# Fitting a minibinder to a bacterial Mth938-like protein

A loop tryptophan, with its broad indole ring, is the most distinctive residue of the site explored here. It belongs to a bacterial Mth938-like domain-containing protein, the target of a 76-residue, three-helix minibinder.

Target sequence: MIESYRFGQIIIDGKVYTSDVIIYPDGKVNDKWWRKEGHLLLPEDIEEVVKSKPEVLVVGTGYSGLMEVPSSTKEWVEAKNIKLLVRPTQKACNFYNELKKSGKKAGACLHLTC

Starting binder: HMNRKKAMDLYMQIMIEEADRVIAEVGPENNKEFKRQMKKREGMLRRKFIREAVKRGIASRREARQFFRRMMRRFL

Backbone model:
Amino acid sequence: MIESYRFGQIIIDGKVYTSDVIIYPDGKVNDKWWRKEGHLLLPEDIEEVVKSKPEVLVVGTGYSGLMEVPSSTKEWVEAKNIKLLVRPTQKACNFYNELKKSGKKAGACLHLTC
Amino acid sequence: HMNRKKAMDLYMQIMIEEADRVIAEVGPENNKEFKRQMKKREGMLRRKFIREAVKRGIASRREARQFFRRMMRRFL
Repeated sequence: MIESYRFGQIIIDGKVYTSDVIIYPDGKVNDKWWRKEGHLLLPEDIEEVVKSKPEVLVVGTGYSGLMEVPSSTKEWVEAKNIKLLVRPTQKACNFYNELKKSGKKAGACLHLTC
Repeated sequence: HMNRKKAMDLYMQIMIEEADRVIAEVGPENNKEFKRQMKKREGMLRRKFIREAVKRGIASRREARQFFRRMMRRFL
């Protein structure tokens, strides 16, 4: 469960993170997530979380929503029968928590700064 | 020889602290003004990062300046 989010910081299950993160469907957190191009989300950036076959993948595009998710990335994810939800990161955190509370198999890719 | 991990930690500390101050001034829902204020403060943030990175032995002045520029392009 995501306990709080603010610019550059997220608290997940009592742990504080100041790097971009991926949350896997089983609750594990990758805190060394580094995208090939910092303002884009590409298939190679999310291949591992996609392989875990979530029902829904939530993408947080930053505090100000500046990370772009190209339509080709969206199509690539959806071709694998995964619903992609793309929102500014605070809203993405809210959706992720709602999905987990409802029992959905969900992952999250969260950009923490702009 | 720059310590990249320490440079990243310092950069994030500085950016988070200033972002918190800006949010306190403009409100948490004003993303347009937040972006404008962070951009306006870029020079001050760069100078603060360079000074601290050199003081802590993390990087030379040149390495710190180059690192900050790279991070600003990445994290806009």

Every structure and binding outcome here comes from computation rather than experiment. Each variant mutates the current lead, meaning the best binder so far, and only improvements carry forward.

## 1. K35Y/R74H

K35Y/R74H improves predicted affinity. Binder Y35 keeps the lysine's contact with target L66 and trades S64 for C114. Binder H74 rests against target W34, R35 and G38, though this model lacks the arginine's hydrogen bond to the R35 backbone. Either mutation could be responsible, and both carry forward.

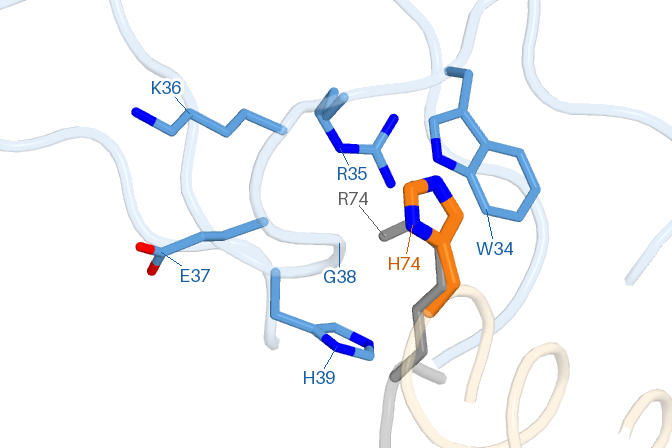
R74H beside target W34, R35 and G38, with the old side chain gray, the new one orange and target residues blue. In every panel, a dashed line is a polar contact in that particular model; a bond that most other predictions lack is treated as absent in the text.

## 2. F75T

With F75T, modelled binding improves greatly. The phenylalanine lies against target D20 and W34. Threonine instead nestles against target T113, keeps its backbone hydrogen bond there and adds a backbone-to-backbone bond with C114. Binder H74 also gains a backbone bond to target T113. The smaller side chain probably lets the helix end settle closer, and F75T joins the lead.

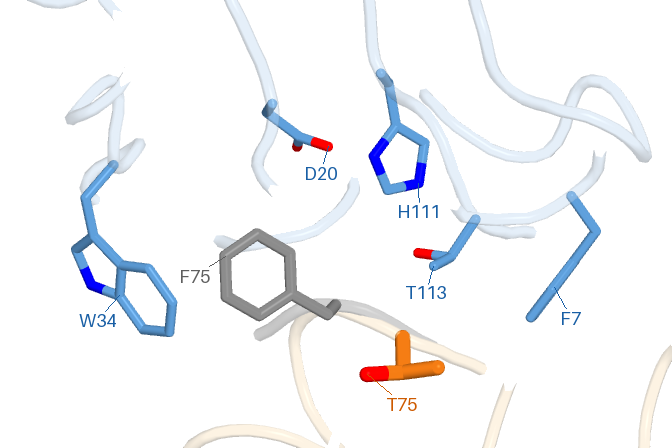
F75T among target D20, W34, H111 and T113.

## 3. A19S/L76E

The A19S/L76E variant is predicted to bind far less strongly than the current lead. In the lead, binder A19 touches target F7 and binder L76 touches target C114. The variant cannot be placed reliably, so its contacts are unknown. Making two nonpolar contacts polar is a plausible cause.

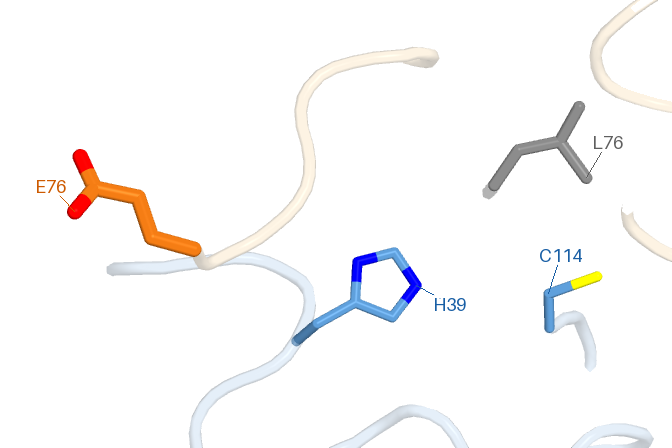
L76E near target H39 and C114, with the variant laid onto the earlier design's pose.

## 4. L76Y

With L76Y in place, computed binding falls sharply. Tyrosine still reaches target C114, but binder F34 and Y35 both lose that residue, and binder R70 loses target W34. The larger ring may disturb the packing shared around the cysteine.

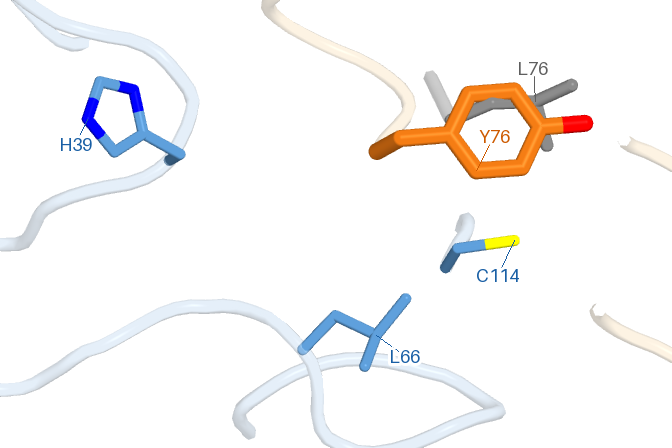
L76Y near target H39, L66 and C114.

## 5. M12T/H74M

With M12T/H74M, the binder is expected to bind much less tightly. The shorter binder T12 keeps target T18 but loses G8. Binder M74 stays against target W34 and G38, without the hydrogen bond to the R35 backbone that histidine makes in the current lead. Either loss could matter.

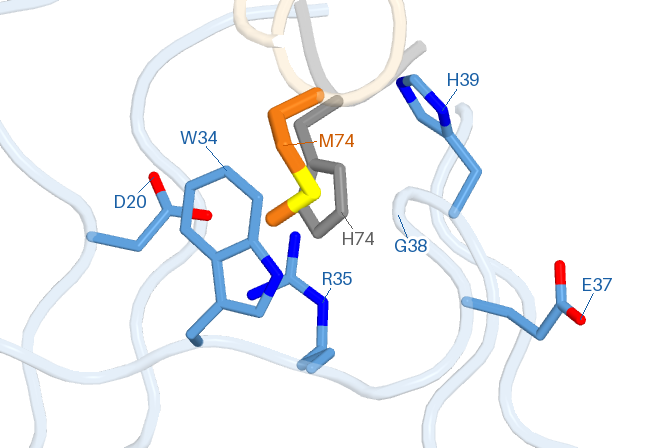
H74M beside target W34, R35 and G38.

## 6. R70V/H74E

My read on R70V/H74E is a large predicted loss in affinity. Binder V70 gives up the arginine's contact with target W34. Binder E74 keeps that tryptophan and bonds to the target's G38 backbone, but loses R35 and T113. A negative charge near target E37 may add to the cost.

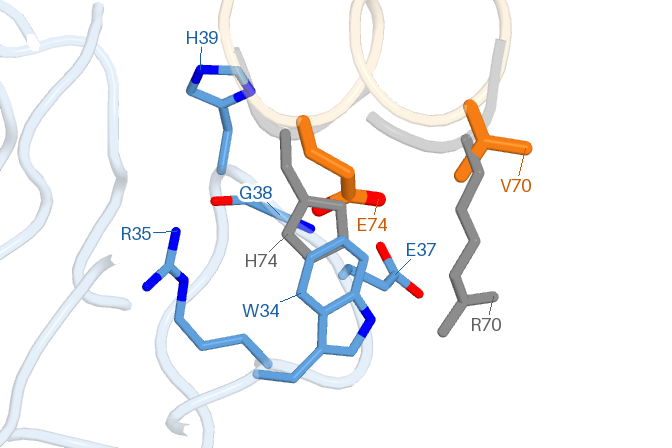
R70V/H74E near target W34, E37 and G38.

## 7. H74R

H74R leaves predicted affinity about the same. Like histidine, arginine lies against target W34 and G38 and donates a hydrogen bond to the R35 backbone. Those shared features may be enough, even without the backbone bond to target T113. The lead keeps histidine.

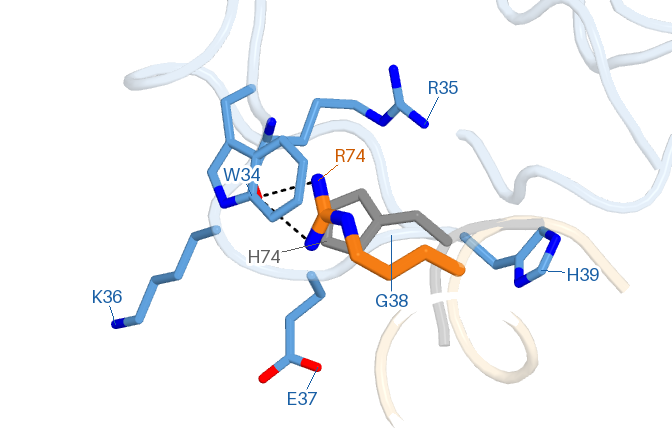
H74R beside target W34, R35 and G38.

## 8. I23V/R70K

For I23V/R70K, modelled binding is essentially unchanged. Binder V23 only grazes target Y63, where isoleucine makes fuller contact, while binder K70 takes over the arginine's place on target W34. Both long, basic side chains seem able to lie along the indole.

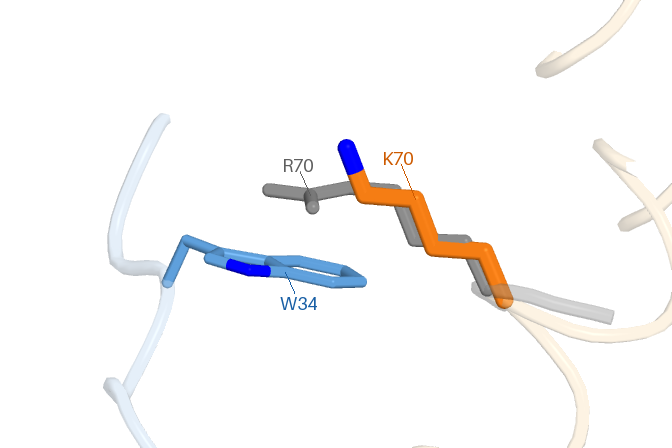
R70K beside target W34.

## 9. M8H/D20E

The M8H/D20E variant is predicted to bind more strongly than the current lead. Binder M8 has no consistent partner in that lead, whereas H8 hydrogen-bonds to the backbone and side chain of target T18 and touches S19. Binder E20 preserves the salt bridge to target R6. The new hydrogen bonds are an appealing explanation, but neither mutation is tested alone. Both carry forward.

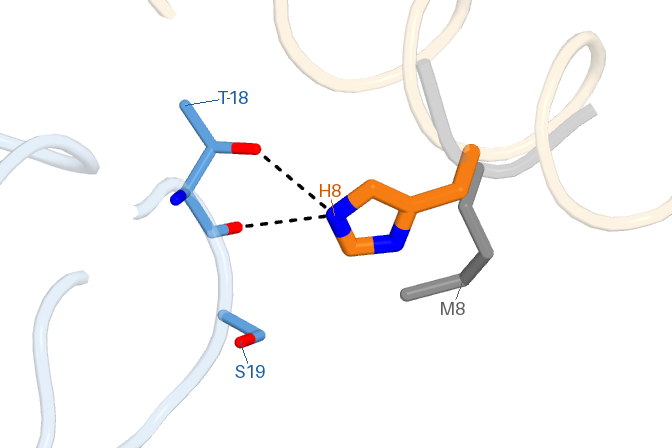
M8H beside target T18 and S19.

## 10. D9I/F34M

With D9I/F34M in place, computed binding stays level. Binder position 9 loses only a faint contact with target T18. Binder M34 meets the same target residues as the phenylalanine, F7, Y63 and C114, suggesting that nonpolar bulk matters more here than a ring.

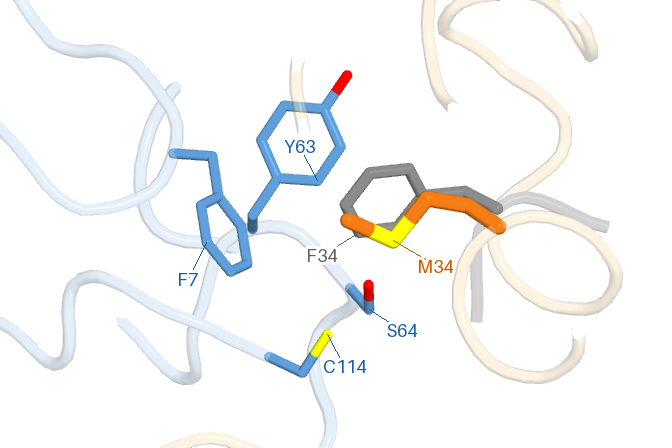
F34M among target F7, Y63 and C114.

## 11. H74N

With H74N, the binder is expected to bind about as tightly. Asparagine loses contact with target G38 but keeps W34 and the backbone bond to T113, and it hydrogen-bonds to target D20 and R35. Its amide appears to be a fair substitute for histidine's polar ring.

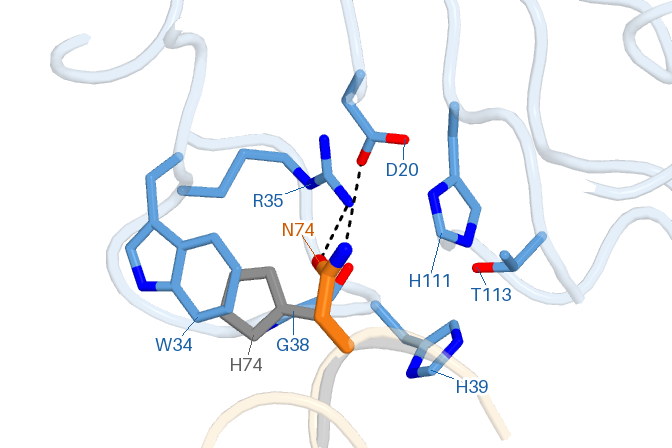
H74N among target D20, W34, R35 and T113.

## 12. F34R/H74F

F34R/H74F reads as a loss in predicted affinity. Binder R34 keeps target Y63 and bonds to S64, but leaves F7 and C114. Binder F74 retains the histidine's packing without its hydrogen bonds, and binder P28 loses its backbone bond to target Y63. Charge in a nonpolar patch, a nonpolar ring at a polar one, or both may be to blame.

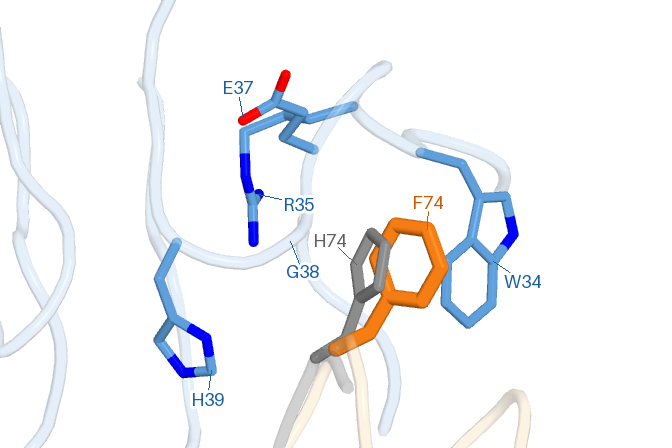
H74F beside target W34, R35 and G38.

## 13. D9Y/H74M

D9Y/H74M worsens predicted affinity. Binder Y9 finds no lasting partner, and binder M74 keeps target W34 and G38 but drops the bonds to R35 and T113. Binder H8 also gains target W34 while losing a bond to T18. The thinner hydrogen bonding may explain the decline.

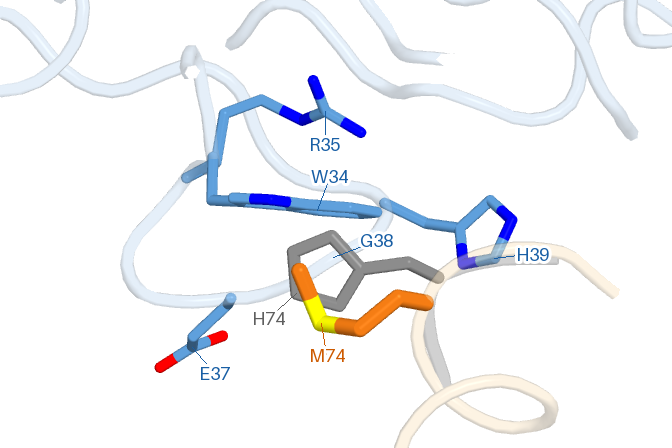
H74M near target W34, R35 and G38.

## 14. N31M

With N31M, modelled binding holds steady. Methionine rests against target Y63 and S64, which the asparagine only brushes, but binder P28 loses its backbone bond to target Y63. The two effects may cancel.

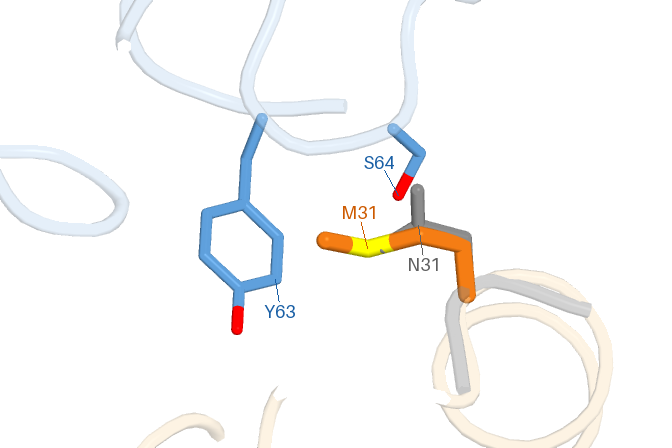
N31M beside target Y63 and S64.

## 15. H8R/I23M

The H8R/I23M variant is predicted to bind less strongly than the current lead. Binder R8 keeps target S19 and the bond to the T18 backbone, but misses the T18 side chain. Binder M23 still meets target Y63, while binder P28 loses its bond there. That last change is tolerated with N31M, so it may not be the whole story.

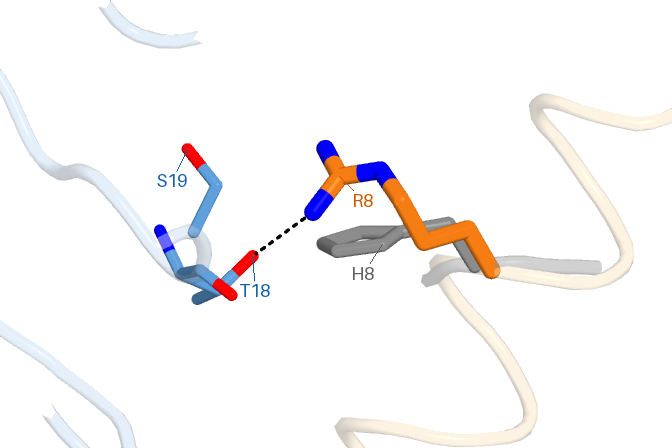
H8R beside target T18 and S19.

## 16. A19I

With A19I in place, computed binding drops steeply. The binder's alanine sits against target F7, and the isoleucine variant yields no trustworthy bound structure. The likely reading is that a methyl group fits here and a branched side chain does not.

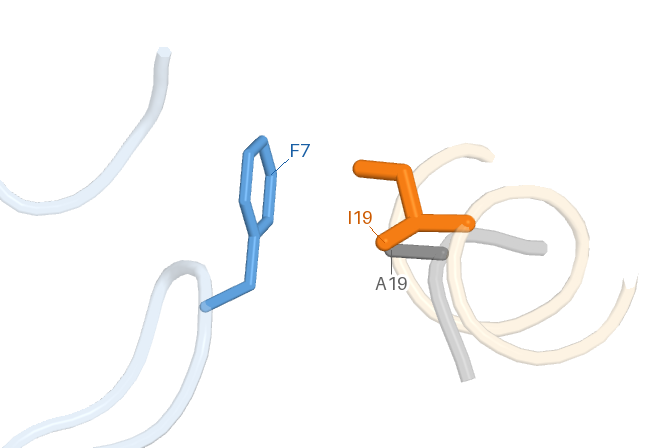
A19I beside target F7.

## 17. I16S/E20Y

With I16S/E20Y, the binder is expected to bind less tightly. Binder I16 covers target G8, whereas serine only skims F7 and G8. Binder Y20 touches target R6 and bonds to the F7 backbone, but cannot form the glutamate's salt bridge. Lost packing and lost charge pairing could both contribute.

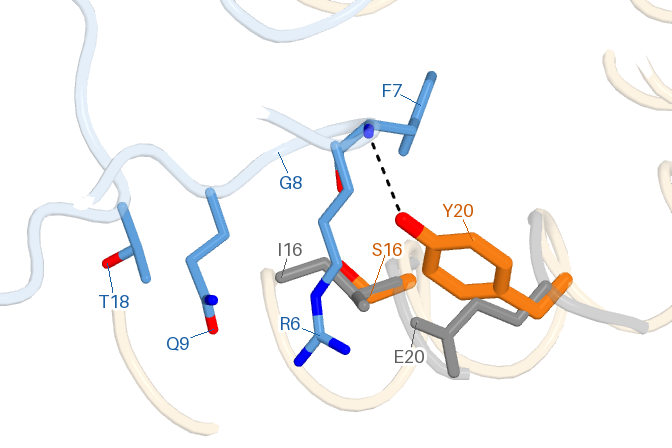
I16S/E20Y near target R6, F7 and G8.

## 18. T75H/L76H

My read on T75H/L76H is a predicted loss in affinity. Binder H75 hydrogen-bonds to target T113 but lacks the threonine's backbone bonds to T113 and C114. Binder H76 still touches target C114, while binder H8, F34 and R73 each lose an interaction. Extra bulk may unseat the helix end.

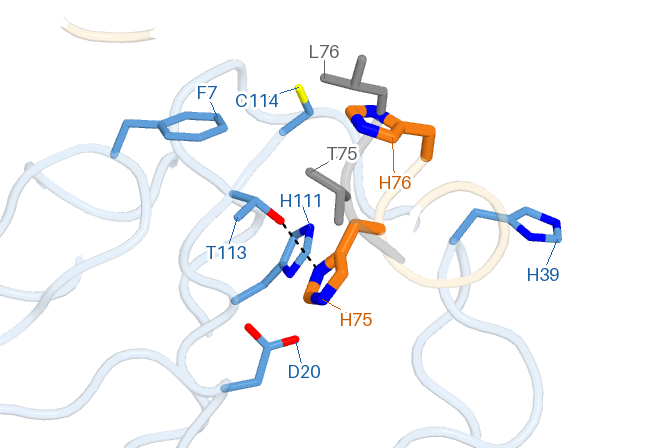
T75H/L76H near target H39, T113 and C114.

## 19. I16W

I16W greatly worsens predicted affinity. Tryptophan leans on target R6 instead of covering G8. Glycine has no side chain, so it allows a close approach that seems to suit isoleucine and leave too little room for an indole.

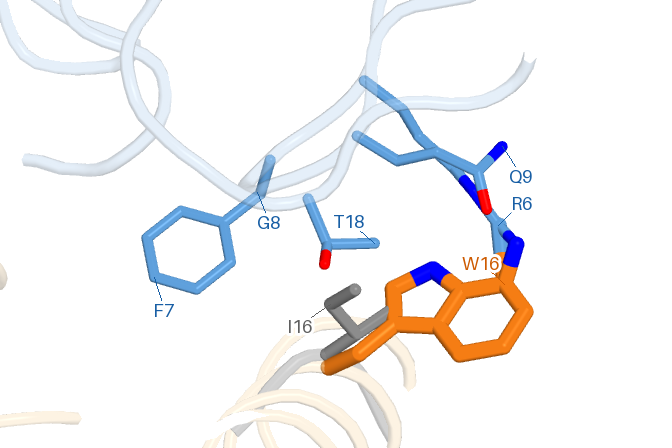
I16W near target R6, F7 and G8.

## What this target wants

The best design overall is variant 9, which carries M8H/D20E/K35Y/R74H/F75T and is predicted to bind far better than the start.

Final binder: HMNRKKAHDLYMQIMIEEAERVIAEVGPENNKEFYRQMKKREGMLRRKFIREAVKRGIASRREARQFFRRMMRHTL

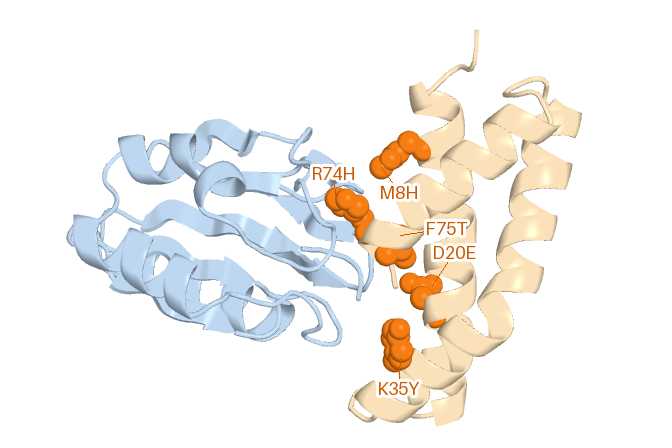
The final complex, with the target pale blue, the binder pale orange and side chains that differ from the start as orange spheres.

The predictions favor a compact threonine at binder position 75, the one gain traced to a single mutation, with backbone bonds to target T113 and C114. Next to it on the binder, leucine suits position 76. Position 74 accepts histidine, arginine or asparagine, each able to touch target W34 and hydrogen-bond to R35. Arginine or lysine at binder position 70 covers the same tryptophan.

Along the binder's first helix, the models favor alanine at 19 against target F7, and M12 and I16 over target G8. Flanking that nonpolar stretch, binder H8 bonds to target T18, and an acid at binder position 20 pairs with target R6. On the binder's second helix, phenylalanine or methionine at 34 fills the patch of target F7, Y63 and C114, while binder Y35 covers target L66 and C114.

The clearest thing to avoid is added bulk at binder positions 16, 19, 75 and 76. The predictions also disfavor nonpolar or acidic residues at binder position 74 and arginine at 34, although that evidence comes only from paired mutations.